Client: The target is a DUF1366 domain-containing protein from an unclassified Streptococcus.

Target sequence: MKLEYQSKALRYGADGNPSKAQINLGNAEGAVYPVFLSPDVIEKSDSELYELAMDEIYNQNFPQRAENEKFNVMGEKIAQFNEMMDKMQKALDESEKMIQTVSMTVNEIIFNNDEDTTEIEE

Starting minibinder sequence: SPPMTVTIDAGADPEALARQIRRAVERVQERLGDDEDARRLQRALLQDIALALLGIRPGDTVLFEMTLRLRSGRELPVRQRATAERVEVTVSAN

Predicted structure:
């Protein structure tokens, strides 16, 4: 399933200054991938933010030690989000249709957005 | 109609957070028109609030903005302002 632009947020630090733009990508199955960018981009269009977020995901795949550390931090945030969502959904006894994001790796995100996802492919 | 603002205790455990979100949706129910739009808002708020609180530290503020397109075709702007202590959800009029 391809990721699409879902929502955005502007984060401010304790000093009152913008610190990050958070661009959330998601798909119809309930997967969510939060991407953190410079706060300066927050006023760009949804399409521009989507492209910047996808570029950031691609850039995090380059093999460098510093880039590996960024990738691990993003994975931890996704896991925390999924745990919180699972607990909240269980508390509401809501529809099981809300699919917890599993563990899309960065590689899976890239492949799904670049290739035809038909079930016929073998 | 004037904007409605509902406050949610961000320090609550996830189960209490979820129940507060359900109550918040019930309080704005009149503006939504039907139960499906209410469920869509609830799902969006669950996700957005979890995303806002992700990694939040004392003194941080997170502003989320979304527009819920109701089944009637109306667009309903929804804004969230989150700190480590609380989330304020504002549903705009018209």
């Amino acid at each position: 399933m391809k990721l699409e632009y879902q929502s955005k947020a502007l984060r401010y630090g304790a000093d009152g200054n913008p610190s990050k733009a958070q661009i959330n990508l998601g798909n119809a199955e309930g997967a969510v991938y939060p991407v953190f960018l410079s706060p300066d981009v927050i006023e760009k269009s949804d399409s521009e933010l989507y492209e910047l977020a996808m570029d950031e995901i691609y850039n995090q795949n380059f093999p460098q030690r510093a880039e590996n550390e960024k990738f691990n931090v993003m994975g931890e945030k996704i896991a925390q989000f999924n745990e919180m969502m699972d607990k909240m959904q269980k508390a509401l006894d809501e529809s099981e249709k809300m699919i917890q994001t599993v563990s899309m790796t960065v590689n899976e995100i890239i492949f799904n957005n670049d290739e035809d996802t038909t079930e016929i492919e073998e | 109609s004037p904007p409605m603002t509902v406050t949610i205790d961000a320090g609550a455990d996830p189960e209490a957070l979820a129940r507060q979100i359900r109550r918040a949706v019930e309080r704005v129910q009149e503006r939504l028109g039907d139960d499906e739009d209410a469920r869509r808002l609830q799902r969006a708020l669950l996700q957005d609030i979890a995303l806002a609180l992700l990694g939040i530290r004392p003194g941080d503020t997170v502003l989320f903005e979304m527009t819920l397109r109701l089944r009637s075709g109306r667009e309903l702007p929804v804004r969230q302002r989150a700190t480590a202590e609380r989330v304020e959800v504002t549903v705009s009029a018209n």

Consultant: All structures and binding outcomes here are computed predictions, and none has been measured.

Client: Is a binder carrying Pro14Glu + Asp60Leu + Phe64Ile predicted to bind the target more strongly than the start?

Consultant: No, it is predicted to bind more weakly, so the start remains the baseline. There, binder Pro14 in helix 1 rests on target Lys87, loop residue Asp60 only grazes the target, and Phe64 in strand 2 covers target Ser7 and Ala9. Isoleucine may cover that strand less well than a ring, but the candidate has no reliable pose, and the mutations cannot be separated.

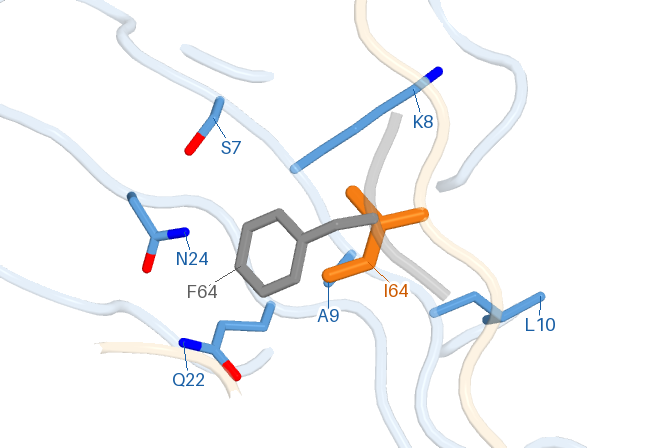
Phe64Ile near target Ser7, Lys8 and Ala9, with the old side chain gray, the new one orange and target residues blue. Throughout, dashed lines are the polar contacts of just the one model drawn; the text counts only contacts that most of the models share.

Client: I'm curious whether Leu46Arg leaves the target bound more firmly than the baseline does.

Consultant: No, about as firmly in the prediction, so it is not adopted. Binder Leu46 in helix 2 sits against target Met85, Met88 and Leu92. Arginine keeps the Met88 and Leu92 contacts, plausibly through its long aliphatic stem, and a new hydrogen bond to target Gln89 may offset the loss of Met85.

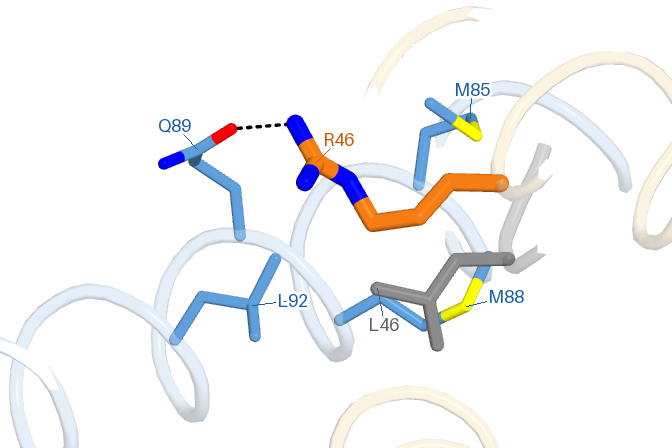
Leu46Arg among target Met85, Met88, Gln89 and Leu92.

Client: Would Gln42Glu bind better or worse than the baseline?

Consultant: Neither; predicted binding is about the same, and glutamine stays. Binder Gln42 in helix 2 hydrogen-bonds to target Glu94. Glutamate would put like charges together there, but its placement is uncertain, and the contacts don't explain why no penalty appears.

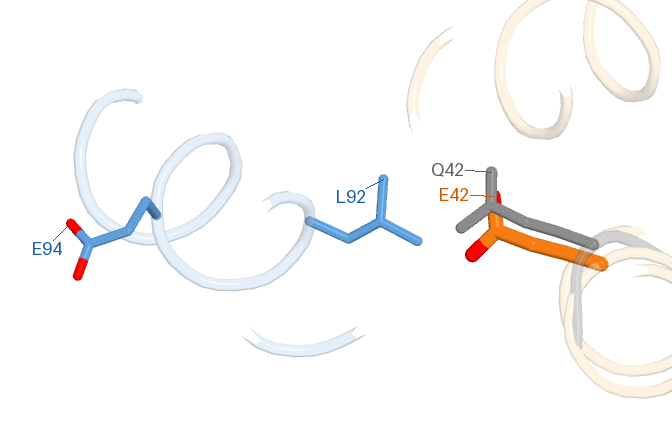
Gln42Glu beside target Leu92 and Glu94.

Client: True or false: Pro14Glu + Leu51Glu + Gly59Phe binds less tightly than the baseline.

Consultant: True, it is expected to bind less tightly and is dropped. Binder Leu51 in helix 2 nestles among target Asn24, Val32, Pro34 and Phe81, a largely nonpolar site that probably disfavors a carboxylate. However, the binder also loses Pro14 and a flexible loop glycine, and no dependable pose shows which change matters.

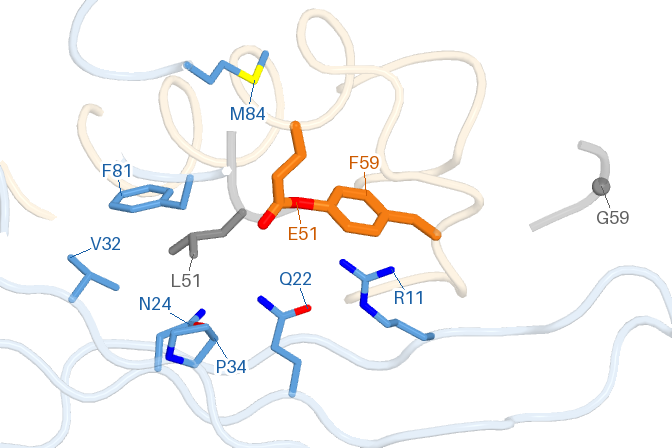
Leu51Glu + Gly59Phe, with target Asn24, Val32, Pro34 and Phe81.

Client: Give me a call on Leu17Phe + Ala18Asn + Arg19Lys: keep, cut, or indifferent?

Consultant: Keep; predicted binding improves greatly, making this the baseline. In binder helix 1, Phe17 packs against target Met88, which leucine only brushed. Asn18 meets target Ala91 instead of Met88 and Leu92, and Lys19 has no steady partner.

The binder also shifts. Its Pro14, Glu15 and Arg22 lose their packing, while its Glu65 pairs backbones with target Lys8 and its Met66 reaches target Ser7. Aromatic packing on methionine and longer strand pairing could both help, though no single mutation can take the credit.

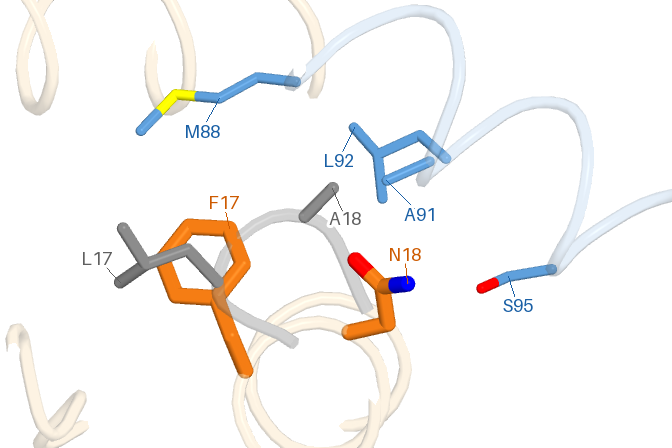
Leu17Phe + Ala18Asn near target Met88, Ala91 and Leu92.

Client: Is Arg22Glu + Asp48Glu + Leu63Asp predicted to bind more strongly?

Consultant: No, the prediction is far weaker, and the baseline stands. Binder residue 22 loses its faint contact with the target helix, and Glu48 gains hydrogen bonds to target Gln6 and Ser7. Binder Asp63, like leucine, pairs with target Leu10 and touches Tyr12. The pose moves, but these contacts alone don't explain so large a loss.

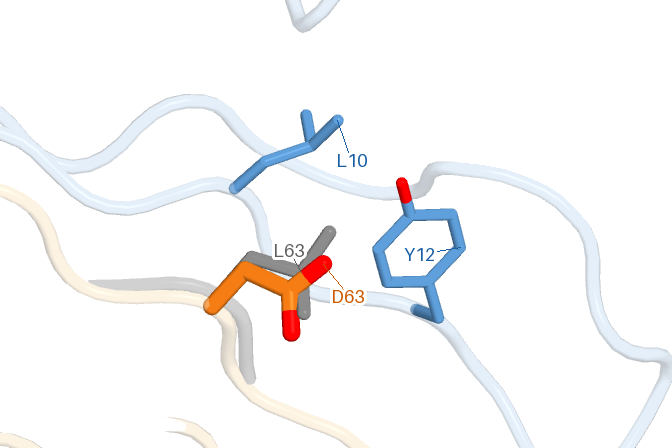
Leu63Asp beside target Leu10 and Tyr12.

Client: Does Val28Ile + Asp48Glu + Thr61Ile leave the target bound more firmly?

Consultant: No, much less firmly as modelled, so it is set aside. Binder Val28 and Asp48 have no steady target contacts in the baseline, whereas Thr61 in strand 2 pairs backbones with target Tyr12. That makes position 61 a suspect, but the candidate cannot be placed reliably, and indirect effects of the others remain possible.

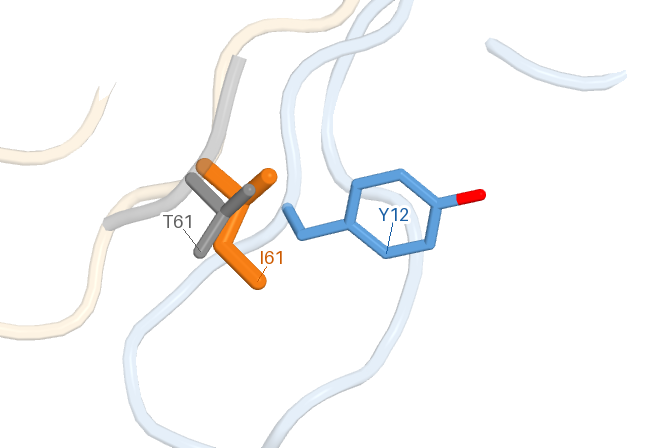
Thr61Ile next to target Tyr12.

Client: Would Asn18Val + Ala52Gln + Pro58Asn bind better or worse?

Consultant: Far worse by prediction, and none is kept. In the baseline, binder Asn18 touches target Ala91, the Ala52 backbone hydrogen-bonds to target Arg11, and Pro58 skims target Ala14. Glutamine might crowd the end of helix 2, or losing proline might loosen the loop, but there is no trustworthy pose to check either idea against.

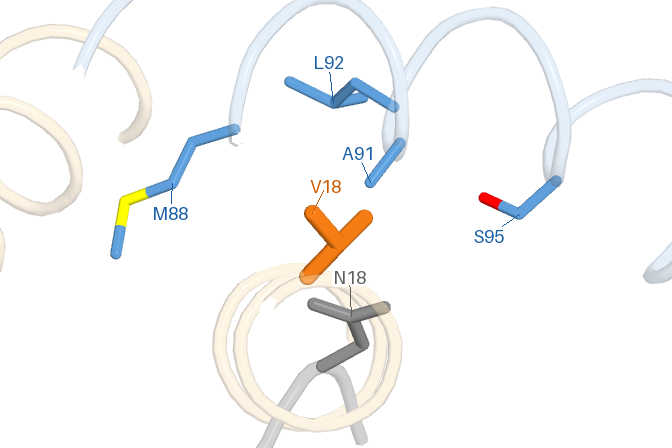
Asn18Val near target Met88, Ala91 and Leu92.

Client: True or false: Leu54Ser + Leu63His + Glu65Arg binds less tightly.

Consultant: True; computed binding is much weaker, so the baseline holds. Binder loop residue Leu54 lies against target Pro34, Lys77 and Phe81, a space that small, polar serine probably fills poorly. Binder Leu63 and Glu65 pair with target Leu10 and Lys8, so the strand may suffer too. Where the new side chains settle is unclear.

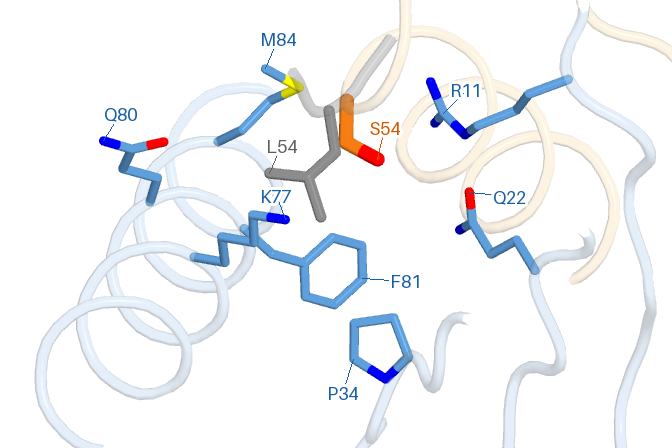
Leu54Ser with target Arg11, Pro34, Lys77 and Phe81.

Client: Your call on Thr61Ile alone: keep, cut, or indifferent?

Consultant: Cut; predicted binding worsens sharply. Isoleucine retains the backbone pairing with target Tyr12 and adds packing against it, while binder Asp48 gains a hydrogen bond to target Ser7. However, binder Leu51 loses its bond to target Gln22, and binder Phe64 leaves Ser7. The bulkier side chain may gain local contact at the expense of the wider fit, which could also account for the earlier candidate containing it.

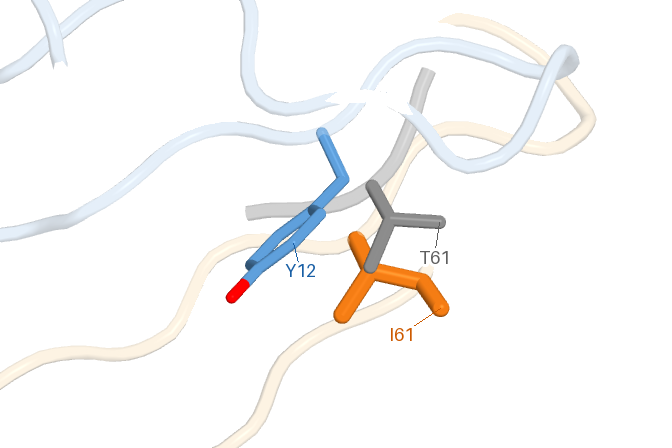
Thr61Ile alongside target Tyr12.

Client: Is Leu63Asp alone predicted to bind more strongly?

Consultant: No, it is predicted to bind more weakly, and leucine stays. The pairing with target Leu10 and contact with Tyr12 survive, but the binder shifts, bringing its Thr61 against Tyr12 and taking its Leu54 off target Phe81. A short, charged side chain is probably a poorer partner for the tyrosine ring, and aspartate generally suits strands badly.

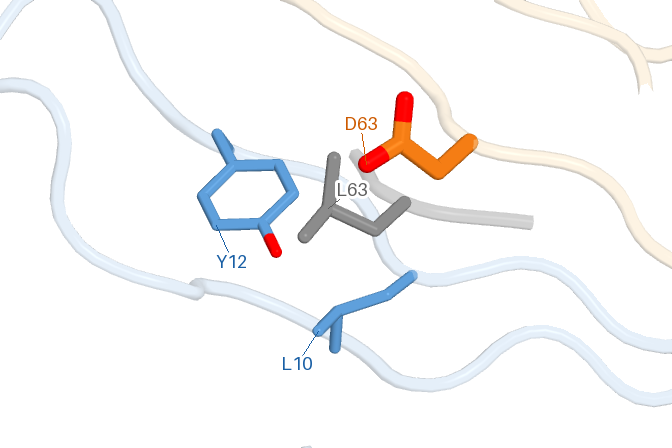
Leu63Asp with target Leu10 and Tyr12.

Client: I'm curious whether Ala50Ile + Gly59Met + Val62Gln holds the target more firmly.

Consultant: No, far less firmly in the prediction, so it is dropped. Binder Ala50 in helix 2 fits closely against target Phe81, Met84, Met85 and Met88, where branched isoleucine may lack room. Binder Val62, which rests on target Arg11, and loop residue Gly59 change too. With no convincing pose, crowding is only one possible cause.

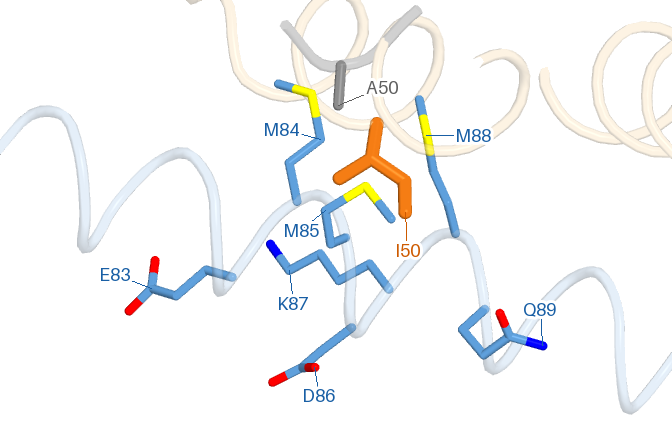
Ala50Ile near target Met84, Met85 and Met88.

Client: Would Ala52Lys bind better or worse than the baseline?

Consultant: Much worse as computed, so alanine stays. Binder Ala52 offers a backbone hydrogen bond to target Arg11, and lysine would bring bulk and positive charge near that arginine. The candidate's pose is unresolved. Neutral glutamine here also belongs to a much weaker predicted binder, so size may matter, though that candidate carries other mutations.

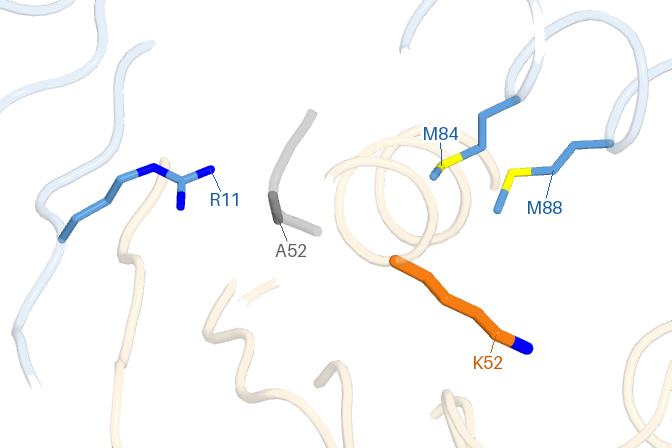
Ala52Lys with target Arg11, Met84 and Met88.

Client: True or false: Glu26Asn + Leu54Ile + Pro58Lys binds less tightly.

Consultant: True, and by a large predicted margin, so nothing changes. Binder Glu26 and Pro58 have little or no target contact, while Leu54 bonds through its backbone to target Arg11 and packs against Pro34, Lys77 and Phe81. Isoleucine branches closer to the backbone and may fit differently, or losing proline may reshape the loop. No reliable pose distinguishes these.

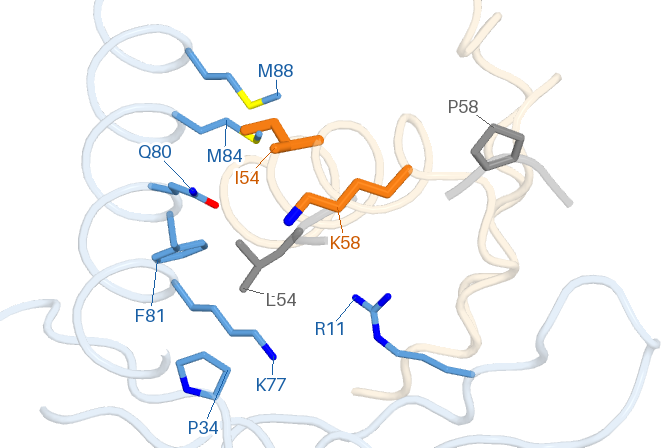
Leu54Ile + Pro58Lys, with target Arg11, Pro34, Lys77 and Phe81.

Client: Give me a call on Phe17Trp + Leu51Val + Glu65Asp: keep, cut, or indifferent?

Consultant: Cut; modelled binding falls steeply. In a shifted pose, binder Trp17 meets target Met84 instead of Met88. Binder Val51 keeps target Gln22 and Phe81 but loses Arg11, Asn24, Val32 and Pro34. Binder Asp65 still pairs with target Lys8 but no longer packs against it. Shorter side chains at 51 and 65 plausibly lack reach, although neither is isolated here.

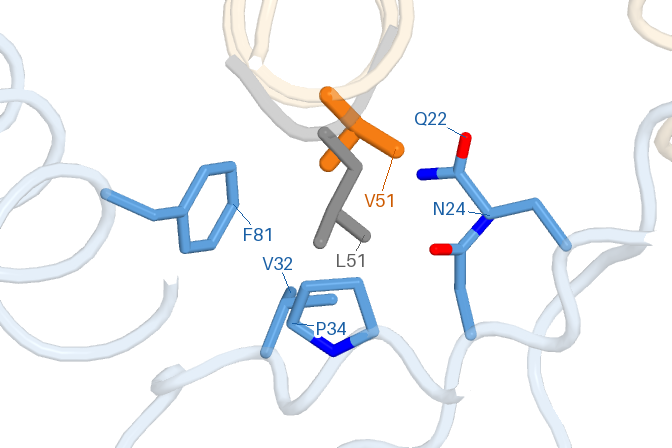
Leu51Val with target Gln22, Asn24, Val32, Pro34 and Phe81.

Client: Is Met66Arg predicted to bind more strongly?

Consultant: Yes, predicted binding is far stronger, and this becomes the baseline. In binder strand 2, methionine touches only target Ser7, whereas arginine also reaches Gln6, a polar surface that may suit it better.

The pose shifts as well. Binder Arg39 and Arg43 form salt bridges with target Asp93 and Asp86 respectively, and binder Asn18 meets target Leu92, while binder Leu51 and Ala52 give up their backbone bonds to target Arg11. Some of the benefit therefore probably arises away from the mutation.

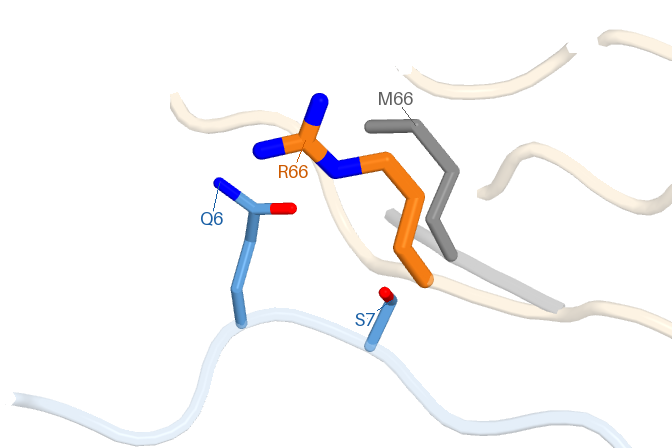
Met66Arg beside target Gln6 and Ser7.

Client: Does Asn18Ala + Gln42Arg + Phe64Asn leave the target bound more firmly?

Consultant: No, much less firmly by prediction, so it is not adopted. Binder Ala18 still touches target Leu92. Binder Gln42 packs against target Gln89 and Leu92 and hydrogen-bonds to Asp93, but arginine merely grazes Glu96. Binder Asn64 keeps target Ala9 and trades Ser7 for a bond to the Lys8 backbone.

Both new salt bridges vanish, as does binder Gln47's bond to target Gln6. Hydrogen bonds gained to target Ser7 and Arg11 apparently do not compensate, and the responsible mutation is unknown.

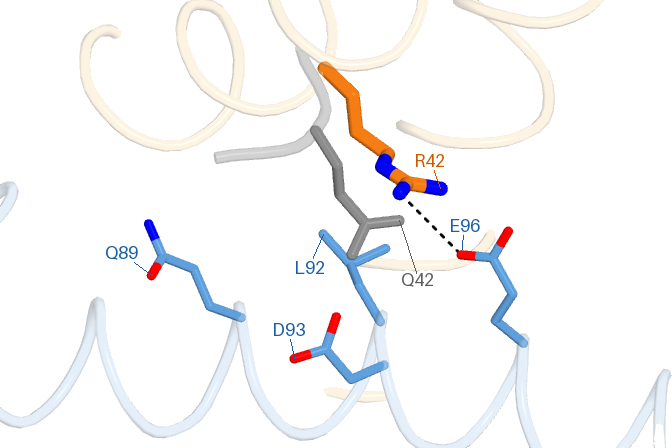
Gln42Arg near target Gln89, Leu92, Asp93 and Glu96.

Client: Would Phe64Arg bind better or worse than the baseline?

Consultant: It is expected to bind far worse, so phenylalanine stays. The binder's ring lies over the small target residues Ser7 and Ala9, and the arginine candidate has no dependable pose. Isoleucine and asparagine here also occur in weaker predicted binders, suggesting that this patch prefers a broad, flat, nonpolar cover.

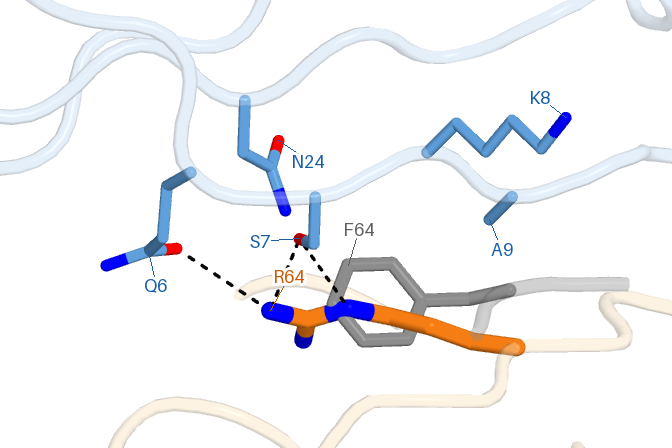
Phe64Arg with target Ser7, Lys8, Ala9 and Asn24.

Client: True or false: Phe17His + Gln47Arg + Glu65Asp binds less tightly.

Consultant: True; predicted binding is far weaker, and the baseline stands. Binder Gln47 in helix 2 hydrogen-bonds to target Gln6 and the Gly30 backbone while touching Val32 and Met85, a fit that arginine may be too long to copy. Histidine offers target Met88 a more polar ring, and aspartate has less reach toward target Lys8. Without a reliable pose, any of them could contribute.

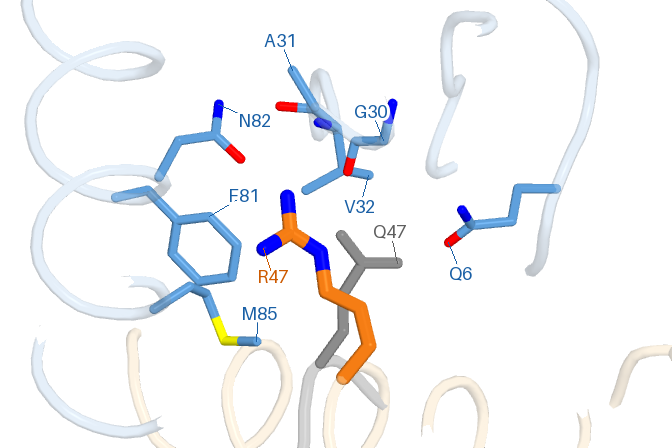
Gln47Arg among target Gln6, Gly30, Val32 and Met85.

Client: Which design comes out best overall?

Consultant: The one carrying Leu17Phe + Ala18Asn + Arg19Lys + Met66Arg. It is predicted to bind far better than the start, with a confidently modelled interface.

Final sequence: SPPMTVTIDAGADPEAFNKQIRRAVERVQERLGDDEDARRLQRALLQDIALALLGIRPGDTVLFERTLRLRSGRELPVRQRATAERVEVTVSAN

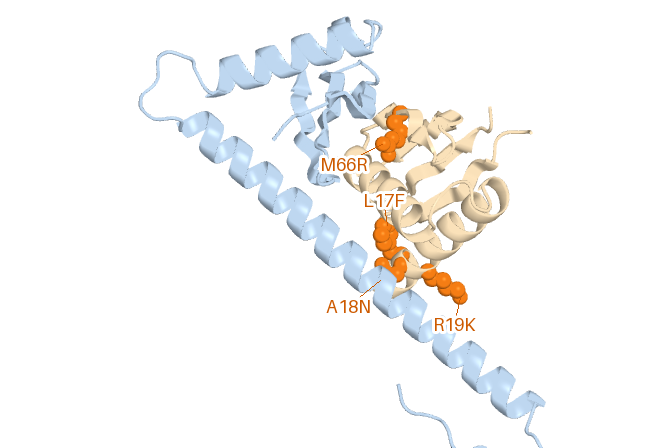
The whole final complex, with the target pale blue, the binder pale orange and side chains that differ from the start as orange spheres.

Client: What does this target want from a binder?

Consultant: The predictions favor gripping its strand and helix together. Binder residues 61, 63 and 65 pair backbones with target Tyr12, Leu10 and Lys8. Side chains matter along that binder strand too, and single mutations support small Thr61, nonpolar Leu63, aromatic Phe64 and long, charged Arg66.

On the target helix, the predictions favor nonpolar binder Phe17, Ile21, Leu46 and Ala50 against target Phe81, Met85, Met88 and Leu92, though arginine is tolerated at 46 in the starting design. Alongside, binder Arg22, Arg39 and Arg43 meet target Glu96, Asp93 and Asp86. Leucines at binder 51 and 54 and hydrogen-bonding glutamines at 42 and 47 also look worth retaining, on evidence mostly from combined mutations.

The predictions disfavor lysine at binder 52, isoleucine at 61, aspartate at 63 and arginine at 64. Less certainly, they argue against extra bulk at 50 and shorter or charged side chains at 51.